Q: What is the target, and how does the starting design sit on it?

A: The target is a bacterial DUF3598 domain-containing protein, or possibly one domain of it: MKERESAPTQNWNSFWNFHLGAWSGKWSRYQPTGELSETFLSCRSFSADPHKKCINQLNQYLYDDGQNVKKEWNYSFLEHCKEDGFMHPASDYMRGLAFKNGAAAWLVPQLILNQYFPMELFLANKNVRLSVGMLYGLNGALERIACIREQRNNLVQSTWSDDVQMIPSWDIGNNWRGITNTIDATLNRSRVAGTFEMTSQPGDNEYFFPDNIILRCPERLSFNKPFAISSIWLESNNQLRTIMASYGADSSLIDVRLQHLSR

The starting design is a 75-residue minibinder: SDDDEEEKAELLRMMLSLFWLMRFSGFSGFDLGVDPEEKFEEMEEVLERMREAGFDEELLEEFREIIEELREKYA

This is the structural model for those sequences.
């Protein structure tokens, strides 16, 4: 019997097996200074045929001024499942790389001079999902960041706090051990035991969001310099989840690493 | 000169990336709080710099048509 999934098919299925359904959340947008710009409520819904080859996405936003916005897209496996990640139907520029448990990255595989560089990093556990988004501008400077806290619509109790202001820095602590999962730029996967690997570099910004969510990212991207962008979630006193996208000196994606650690 | 050719390449990349951002409004650009009017102003500024740098008038008109199309769709 020949049942081996191709790497692109595994990547596609990893995302949709987890993220299908409806997710309600709160978006918080910030300036690079950390100042809150706005918040709004959202519902992001994905529905699919039984074989997950055709996906409909409906996003609904309710802004603070009462404005209601709808966005809708259709994915097809034939058109959007690519050798280096899956596409959003509205963008041929970005690729999605997905882990089985809901962690994922929407990113640009190559930093190109004088082009916008967007990224969204997801961390999740079962019915709860967060993401952090950032946009680097045409000159490589960080322009915007966002933190999105979501849960499946069928949950009765709110999982996330109502806080939206960034909080003071706090210490992640020591003695974290667990599993590192890696997806490289050609969708090769590996899994090894490890300890906490996410380190800040000189010149990185650190943003501390409510609910113990951290974003670490450079203040500015440089074309010929390695860099990494990471998010960290202290889910509980003894559960730490991290995701990091790393780029090499040639401005190309090296890999995305996901850690699930305990102490 | 090399500086003039480099400037033209940079301006072209900037304009094309602005077009991309506006078309990708539902995921990255717009959802991250990108103000459409602010970006249309940037497009007009880049277009004027392209004119000053000596881009062909026919190409400049093509870019203007694209900007108007995007403005009608996303403004």
């Amino acid at each position: 019997m020949k049942e081996r999934e191709s790497a692109p098919t595994q990547n596609w299925n990893s995302f949709w097996n987890f993220h299908l359904g409806a997710w309600s959340g709160k978006w918080s947008r910030y300036q690079p200074t950390g100042e809150l710009s706005e918040t709004f409520l959202s519902c992001r819904s994905f529905s699919a045929d039984p074989h997950k080859k055709c996906i409909n996405q409906l996003n609904q936003y309710l802004y603070d001024d009462g404005q209601n916005v709808k966005k809708e897209w259709n994915y097809s496996f034939l058109e959007h499942c690519k050798e280096d990640g899956f596409m959003h139907p509205a963008s041929d520029y970005m690729r999605g790389l997905a882990f089985k448990n809901g962690a994922a990255a929407w990113l640009v595989p190559q930093l190109i001079l004088n082009q916008y560089f967007p990224m969204e990093l997801f961390l999740a556990n079962k019915n709860v999902r967060l993401s952090v988004g950032m946009l680097y501008g045409l000159n490589g400077a960080l322009e915007r960041i966002a933190c999105i806290r979501e849960q499946r619509n069928n949950l009765v109790q709110s999982t996330w706090s109502d806080d939206v202001q960034m909080i003071p820095s706090w210490d992640i602590g020591n003695n974290w051990r667990g599993i590192t999962n890696t997806i490289d730029a050609t969708l090769n996967r590996s899994r090894v035991a490890g300890t906490f690997e996410m380190t800040s570099q000189p010149g990185d910004n650190e943003y501390f969001f409510p609910d113990n969510i951290i974003l670490r990212c450079p203040e500015r991207l440089s074309f010929n310099k390695p860099f990494a962008i990471s998010s960290i979630w202290l889910e509980s006193n003894n559960q730490l989840r991290t995701i990091m996208a790393s780029y090499g000196a040639d401005s190309s994606l090296i890999d995305v690493r996901l850690q699930h650690l305990s102490r | 000169s090399d500086d003039d050719e480099e400037e033209k390449a940079e301006l072209l990349r900037m304009m094309l990336s602005l077009f991309w951002l506006m078309r990708f409004s539902g995921f990255s650009g717009f959802d991250l709080g990108v103000d459409p009017e602010e970006k249309f102003e940037e497009m007009e500024e880049v277009l004027e710099r392209m004119r000053e740098a000596g881009f062909d008038e026919e190409l400049l008109e093509e870019f203007r048509e694209i900007i108007e199309e995007l403005r009608e769709k996303y403004a």

Its first helix lies along the target's loops at Ser91 to Met94 and Leu113 to Tyr116. The following binder loop reaches the target's strands, and the second helix meets the target's Tyr116 and Glu143. All structures and binding effects here come from prediction, not measurement.

Q: Each round alters the incumbent, the best binder so far. The first substitution is L21E, where the first-helix leucine packs against the target's Tyr116 and Leu135. Does the variant retain, exceed or fall short of the incumbent's predicted binding?

A: It falls far short. No reliable bound arrangement emerges, probably because a charged carboxylate is costly to bury against these nonpolar surfaces.

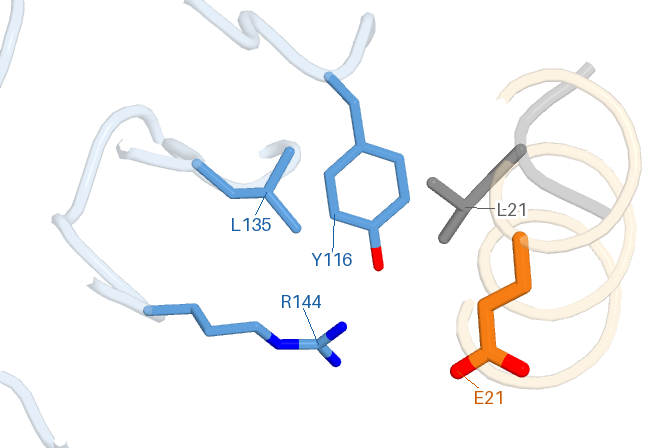
L21E near the target's Tyr116, Leu135 and Arg144, with the old side chain gray, the new one orange and target residues blue. The close-ups each come from a single predicted structure, whose polar contacts are dashed; the discussion ignores those that don't recur across predictions.

Q: One turn earlier, Leu18 rests on the target's Tyr116 and Leu138. Is L18V predicted to bind more tightly or more loosely?

A: Neither, so the incumbent stays. Valine reaches both partners, suggesting that a smaller hydrophobic side chain suffices.

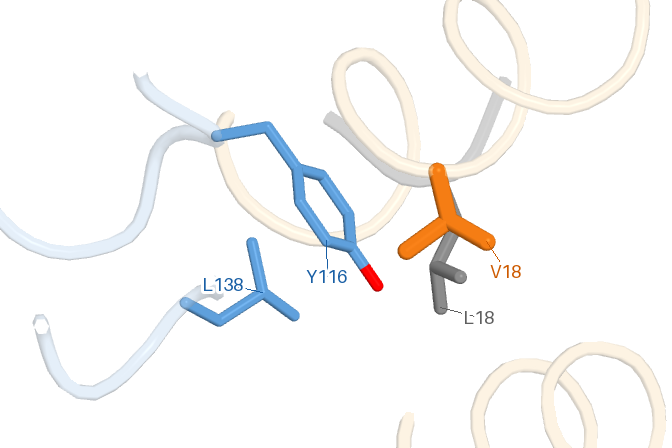
L18V beside the target's Tyr116 and Leu138.

Q: The helix's Phe24 packs on the target's Ser91 and Met94, and the backbone of the binder loop's Gly33 hydrogen-bonds to the target's Arg144. Will F24M/G33D strengthen engagement?

A: No, predicted binding weakens. Methionine touches the target's Ala90 and Ser91 but leaves Met94. Aspartate keeps the backbone bond and forms a salt bridge with the target's Arg29, yet lies near the target's like-charged Glu38. Either substitution could be responsible.

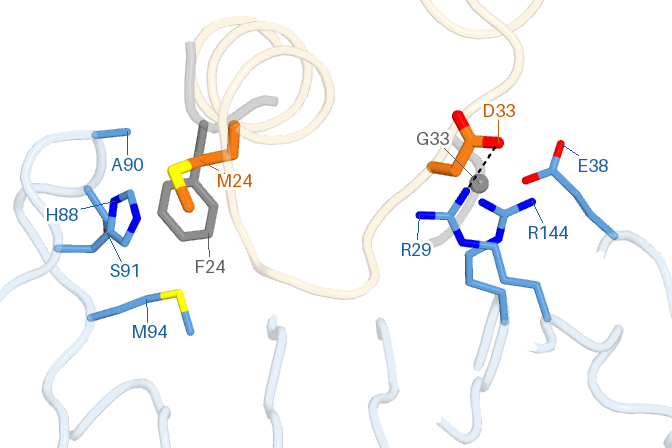
F24M/G33D with the target's Arg29, Glu38, Ser91, Met94 and Arg144.

Q: In that loop, Leu32 lies on the target's Gly133, Met134 and Leu135. How does L32I compare with the incumbent?

A: It exceeds it in predicted binding and takes its place. Isoleucine gives up that packing and makes a backbone hydrogen bond to the target's Arg29, while the binder's Phe30 gains the target's Pro118. Branching close to the backbone may favor a different loop shape.

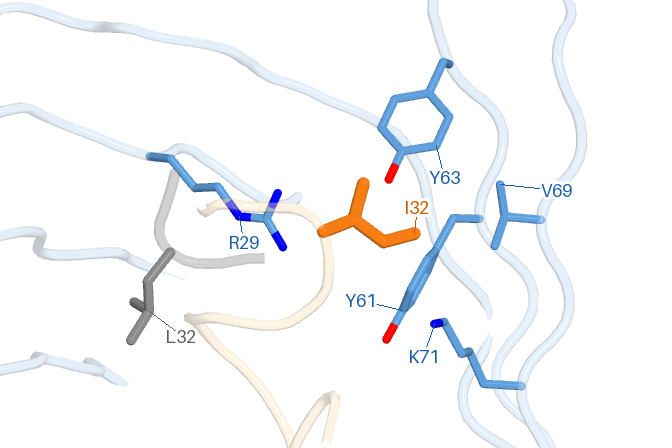
L32I, with the old binder laid onto the new pose, near the target's Arg29, Tyr61 and Lys71.

Q: Arg13, in the first helix, hydrogen-bonds to the backbone of the target's Leu113. Is R13E tighter or looser?

A: Much looser, by prediction. Glutamate bonds to the target's Gln115 instead. It cannot donate a hydrogen bond to a backbone carbonyl as arginine can, which may explain the loss.

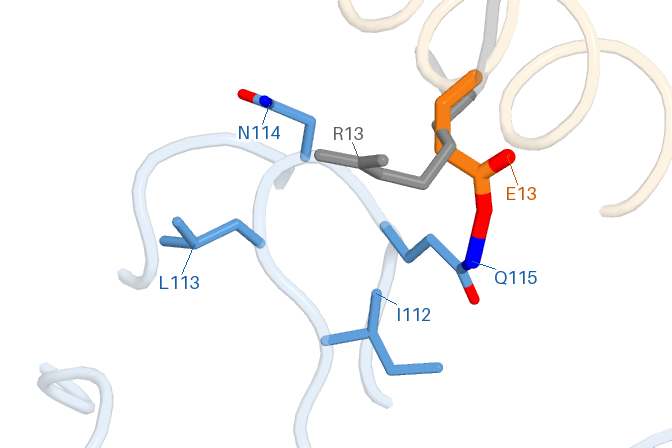
R13E beside the target's Leu113 and Gln115.

Q: Phe24 now contacts the target's His88, Ala90, Ser91 and Met94. Will F24M alone engage the target more strongly?

A: No, less strongly in the model. Of those partners only Ser91 remains, and the binder's loop loses bonds to the target's Arg29 and Lys71. A flexible chain seems to cover this patch less well than a flat ring.

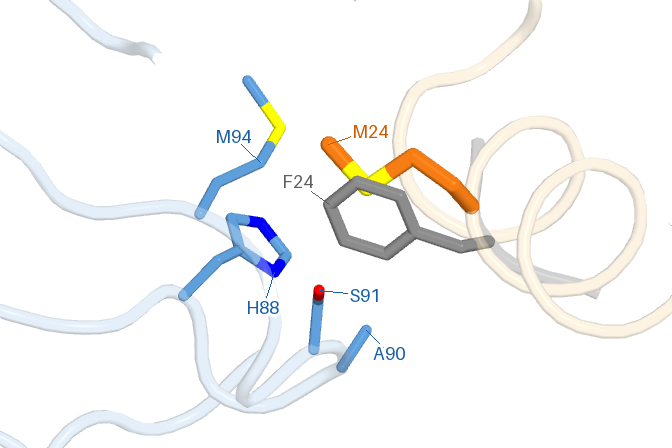
F24M with the target's His88, Ala90, Ser91 and Met94.

Q: Does L18E, replacing the leucine against the target's Tyr116 and Leu138, retain, exceed or fall short of the incumbent's binding?

A: It is predicted to fall far short. Glutamate still touches both and even hydrogen-bonds to Tyr116, but that probably cannot repay stripping water from its charge. With valine tolerated, nonpolar character seems to matter more than exact size.

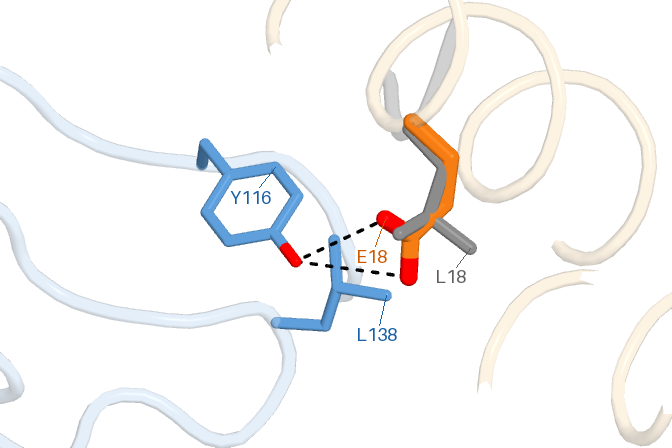
L18E beside the target's Tyr116 and Leu138.

Q: Gly26, near the first helix's end, only grazes the target's Trp73 and His88. Is G26K tighter or looser?

A: Tighter in the prediction, and it joins L32I in the incumbent. Lysine itself just brushes the target's Lys71, but the backbone of the binder's Ser28 now bonds to that residue. The benefit may be indirect, with a steadier helix end positioning the loop.

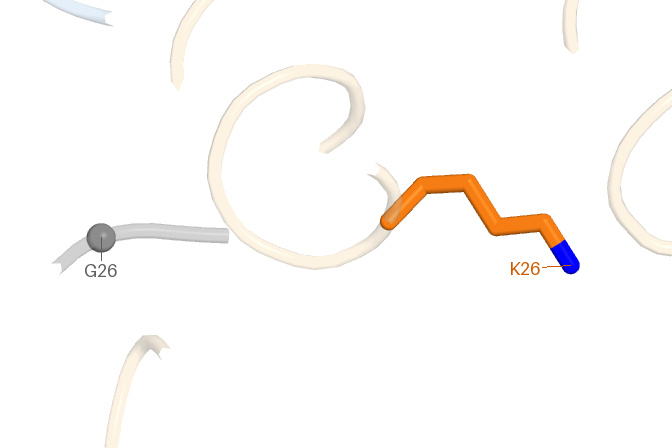
G26K, with the old binder laid onto the new pose and no target residue close enough to draw.

Q: Will R13L, replacing the arginine bonded to the target's Leu113 backbone, strengthen engagement?

A: No, computed binding is weaker. Leucine only skims the target's loop from Ile112 to Gln115. Like glutamate, its side chain has no donor, which again points to that hydrogen bond.

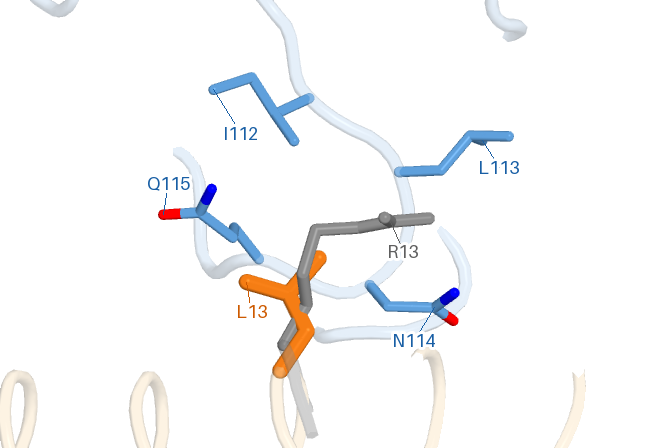
R13L beside the target's Ile112 to Gln115.

Q: Phe27, ending the first helix, has no consistent target contact. Ile32 in this incumbent packs on the target's Gly133, Leu135 and Arg144 to Ala146. Where does F27K/I32F stand?

A: It exceeds the incumbent's predicted binding, and both substitutions carry forward. Lysine touches the target's Ala90, and phenylalanine spans its Pro118, Met134, Leu135 and Arg144, although the binder's Gly33 loses its backbone bond. The ring may fill this surface better, and removing Phe27 may spare an unused hydrophobic group, but their contributions cannot be separated.

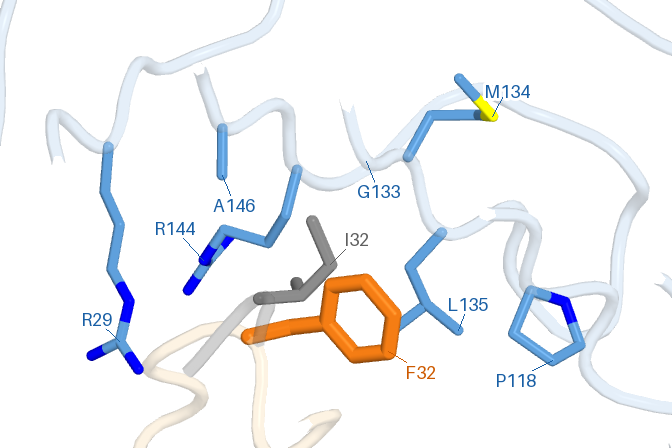
I32F with the target's Pro118, Met134, Leu135 and Arg144.

Q: Arg13 now bonds to the target's Asn114 as well as its Leu113 backbone. Is R13E tighter or looser in this setting?

A: Again it is predicted to be much looser. Glutamate makes neither bond and hardly meets that loop. A new salt bridge from the binder's Glu38 to the target's Arg144 apparently cannot compensate.

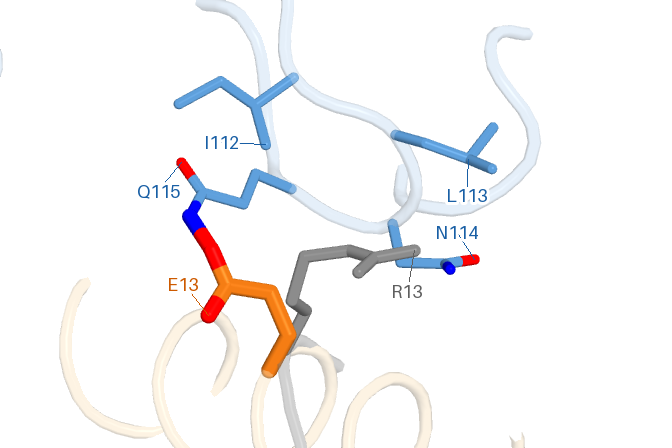
R13E with the target's Leu113 and Asn114.

Q: Will F24N, replacing the ring over the target's His88, Ala90, Ser91 and Met94, engage more strongly?

A: No, far less strongly in the model. Asparagine only grazes Ala90, and the binder's Trp20 loses its hydrogen bond to Ser91. A small polar group seems an even poorer stand-in than methionine.

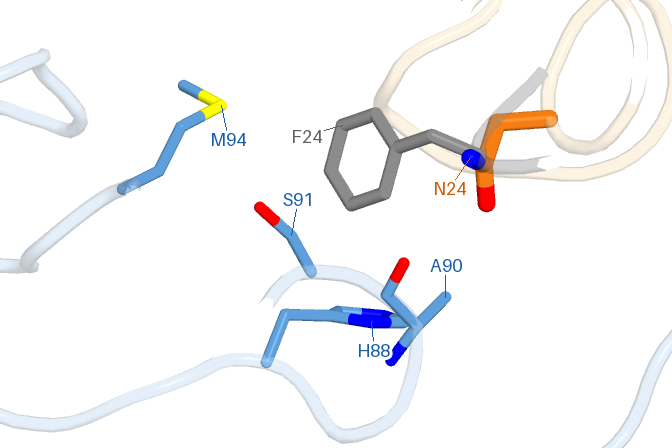
F24N with the target's His88, Ala90, Ser91 and Met94.

Q: Phe32 packs on the target's Pro118, Met134, Leu135 and Arg144, while the second helix's Glu42 just skims the target's Tyr116 and Leu138. How does F32E/E42W compare?

A: Its predicted binding falls far short, with no dependable placement on the target. Charge on a largely nonpolar surface is a plausible cause, but so is tryptophan's bulk.

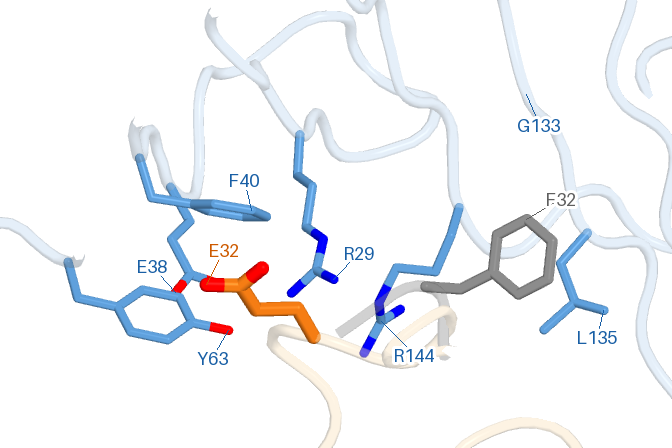
F32E, with the variant laid onto the earlier pose, near the target's Arg29, Leu135 and Arg144.

Q: L16E/F32G changes a first-helix leucine with no stable target contact and that same packed ring. Tighter or looser?

A: Looser, by prediction. Glu16 also stays clear of the target, and Gly32 offers only a backbone bond to the target's Arg144. Lost packing is the likelier cause, though L16E could affect the binder's own fold.

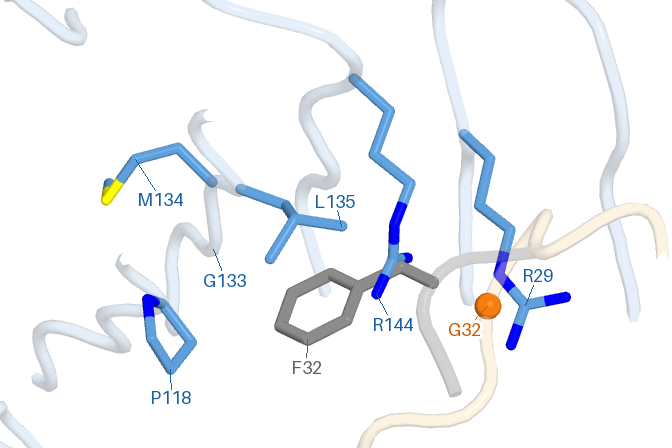
F32G with the target's Pro118, Met134, Leu135 and Arg144.

Q: Ser17 lies against the target's Gln115 and bonds to its Tyr116 backbone. The binder loop's Asp31 forms salt bridges with the target's Arg29 and Lys71. Will S17L/D31W strengthen engagement?

A: No, predicted binding is far weaker, and the model finds no convincing complex. Both substitutions add bulk and remove polar groups, so either might disrupt the fit.

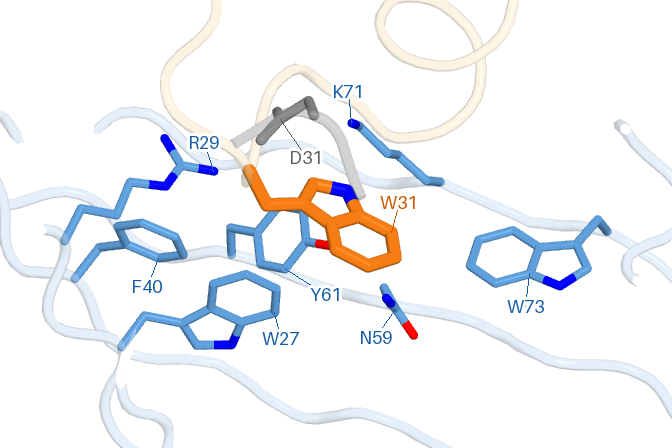
D31W, with the variant laid onto the earlier pose, near the target's Trp27, Arg29 and Lys71.

Q: D31A replaces just that salt-bridging aspartate. Does it retain, exceed or fall short of the incumbent's binding?

A: It exceeds it in the prediction and becomes the incumbent. Alanine packs on the target's Glu120 and Ile148. The binder's Phe30 and Ala31 make backbone bonds to the target's Arg29, while its Gly33 and Glu38 engage the target's Arg144. A small, uncharged residue apparently lets the loop settle into a fit worth more than the lost salt bridges.

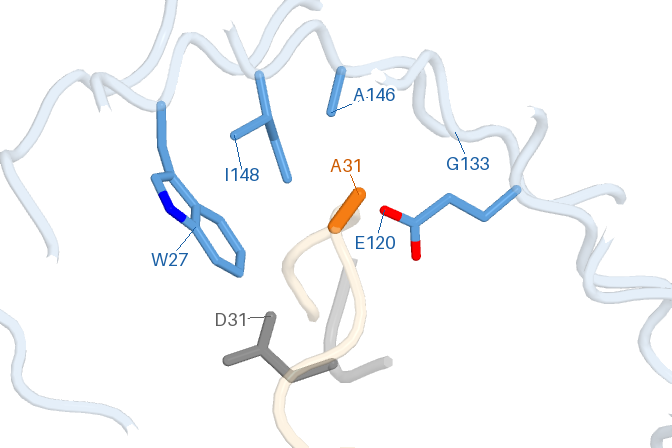
D31A, with the old binder laid onto the new pose, near the target's Trp27, Glu120 and Ile148.

Q: The loop's Gly29 lightly touches the target's Trp27, Arg44, Asn59, Tyr61 and Trp73. Is G29A tighter or looser?

A: Looser in the model. Alanine makes no lasting contact, the binder's Trp20 loses the target's Ser91, and its Phe24 loses the target's Met94. The local contacts do not explain this, but the loop may need glycine's backbone freedom.

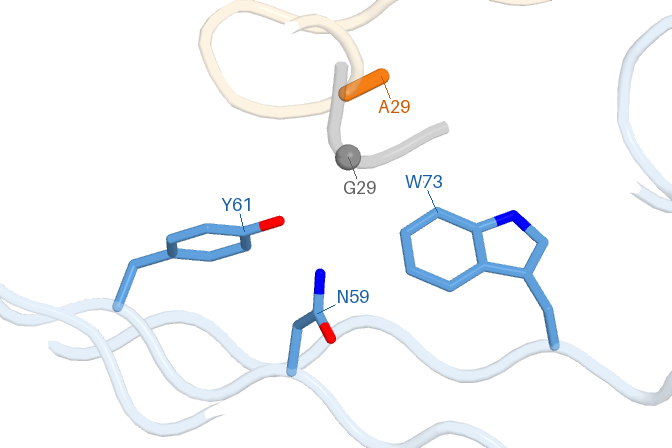
G29A near the target's Asn59, Tyr61 and Trp73.

Q: Glu10, early in the first helix, rests against the target's Asn114. Will E10D engage more strongly?

A: No, predicted binding is about the same, and the incumbent stays. Aspartate keeps the contact and adds a hydrogen bond to Asn114, perhaps worth little at the interface's edge, where water competes.

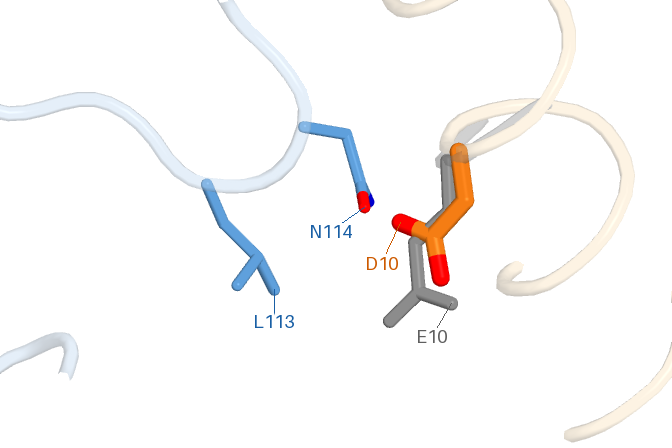
E10D beside the target's Leu113 and Asn114.

Q: Which design is best overall?

A: The one carrying G26K/F27K/D31A/L32F, predicted to bind far better than the start and with a confidently modelled interface: SDDDEEEKAELLRMMLSLFWLMRFSKKSGFAFGVDPEEKFEEMEEVLERMREAGFDEELLEEFREIIEELREKYA

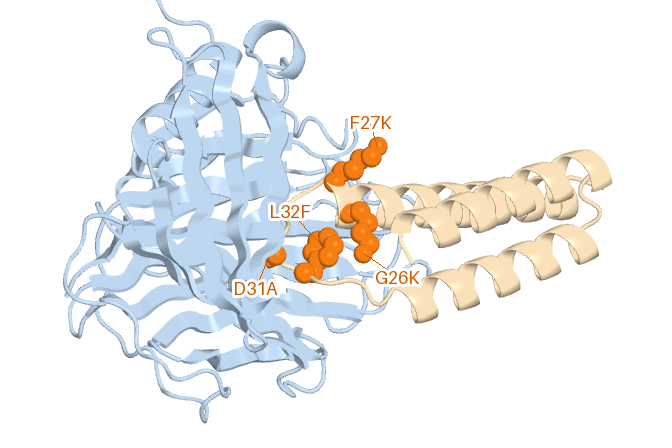
The final complex, with the target pale blue, the binder pale orange and side chains that differ from the start as orange spheres.

Q: What does this target want from a binder?

A: Along the first helix, the predictions favor Arg13 as a donor to the target's Leu113 backbone, nonpolar residues at 18 and 21 against the target's Tyr116, Leu138 and Leu135, and phenylalanine at 24 over the target's His88 to Met94 loop. The binder's Met14, Ser17, Trp20 and Lys39 also line the interface, though none is varied alone.

At the helix end and loop, they favor lysine at 26, glycine at 29 and alanine at 31, with the backbone bonding to the target's Arg29, Lys71 and Arg144. Phenylalanine at 32, against the target's Pro118 and Leu135, is favored together with lysine at 27.

They disfavor glutamate at binder positions 13, 18 and 21, leucine at 13, and methionine or asparagine at 24. Replacing the ring at 32 with glutamate or glycine, or adding bulk at 17 and 31, also looks costly, though that evidence comes only from paired substitutions.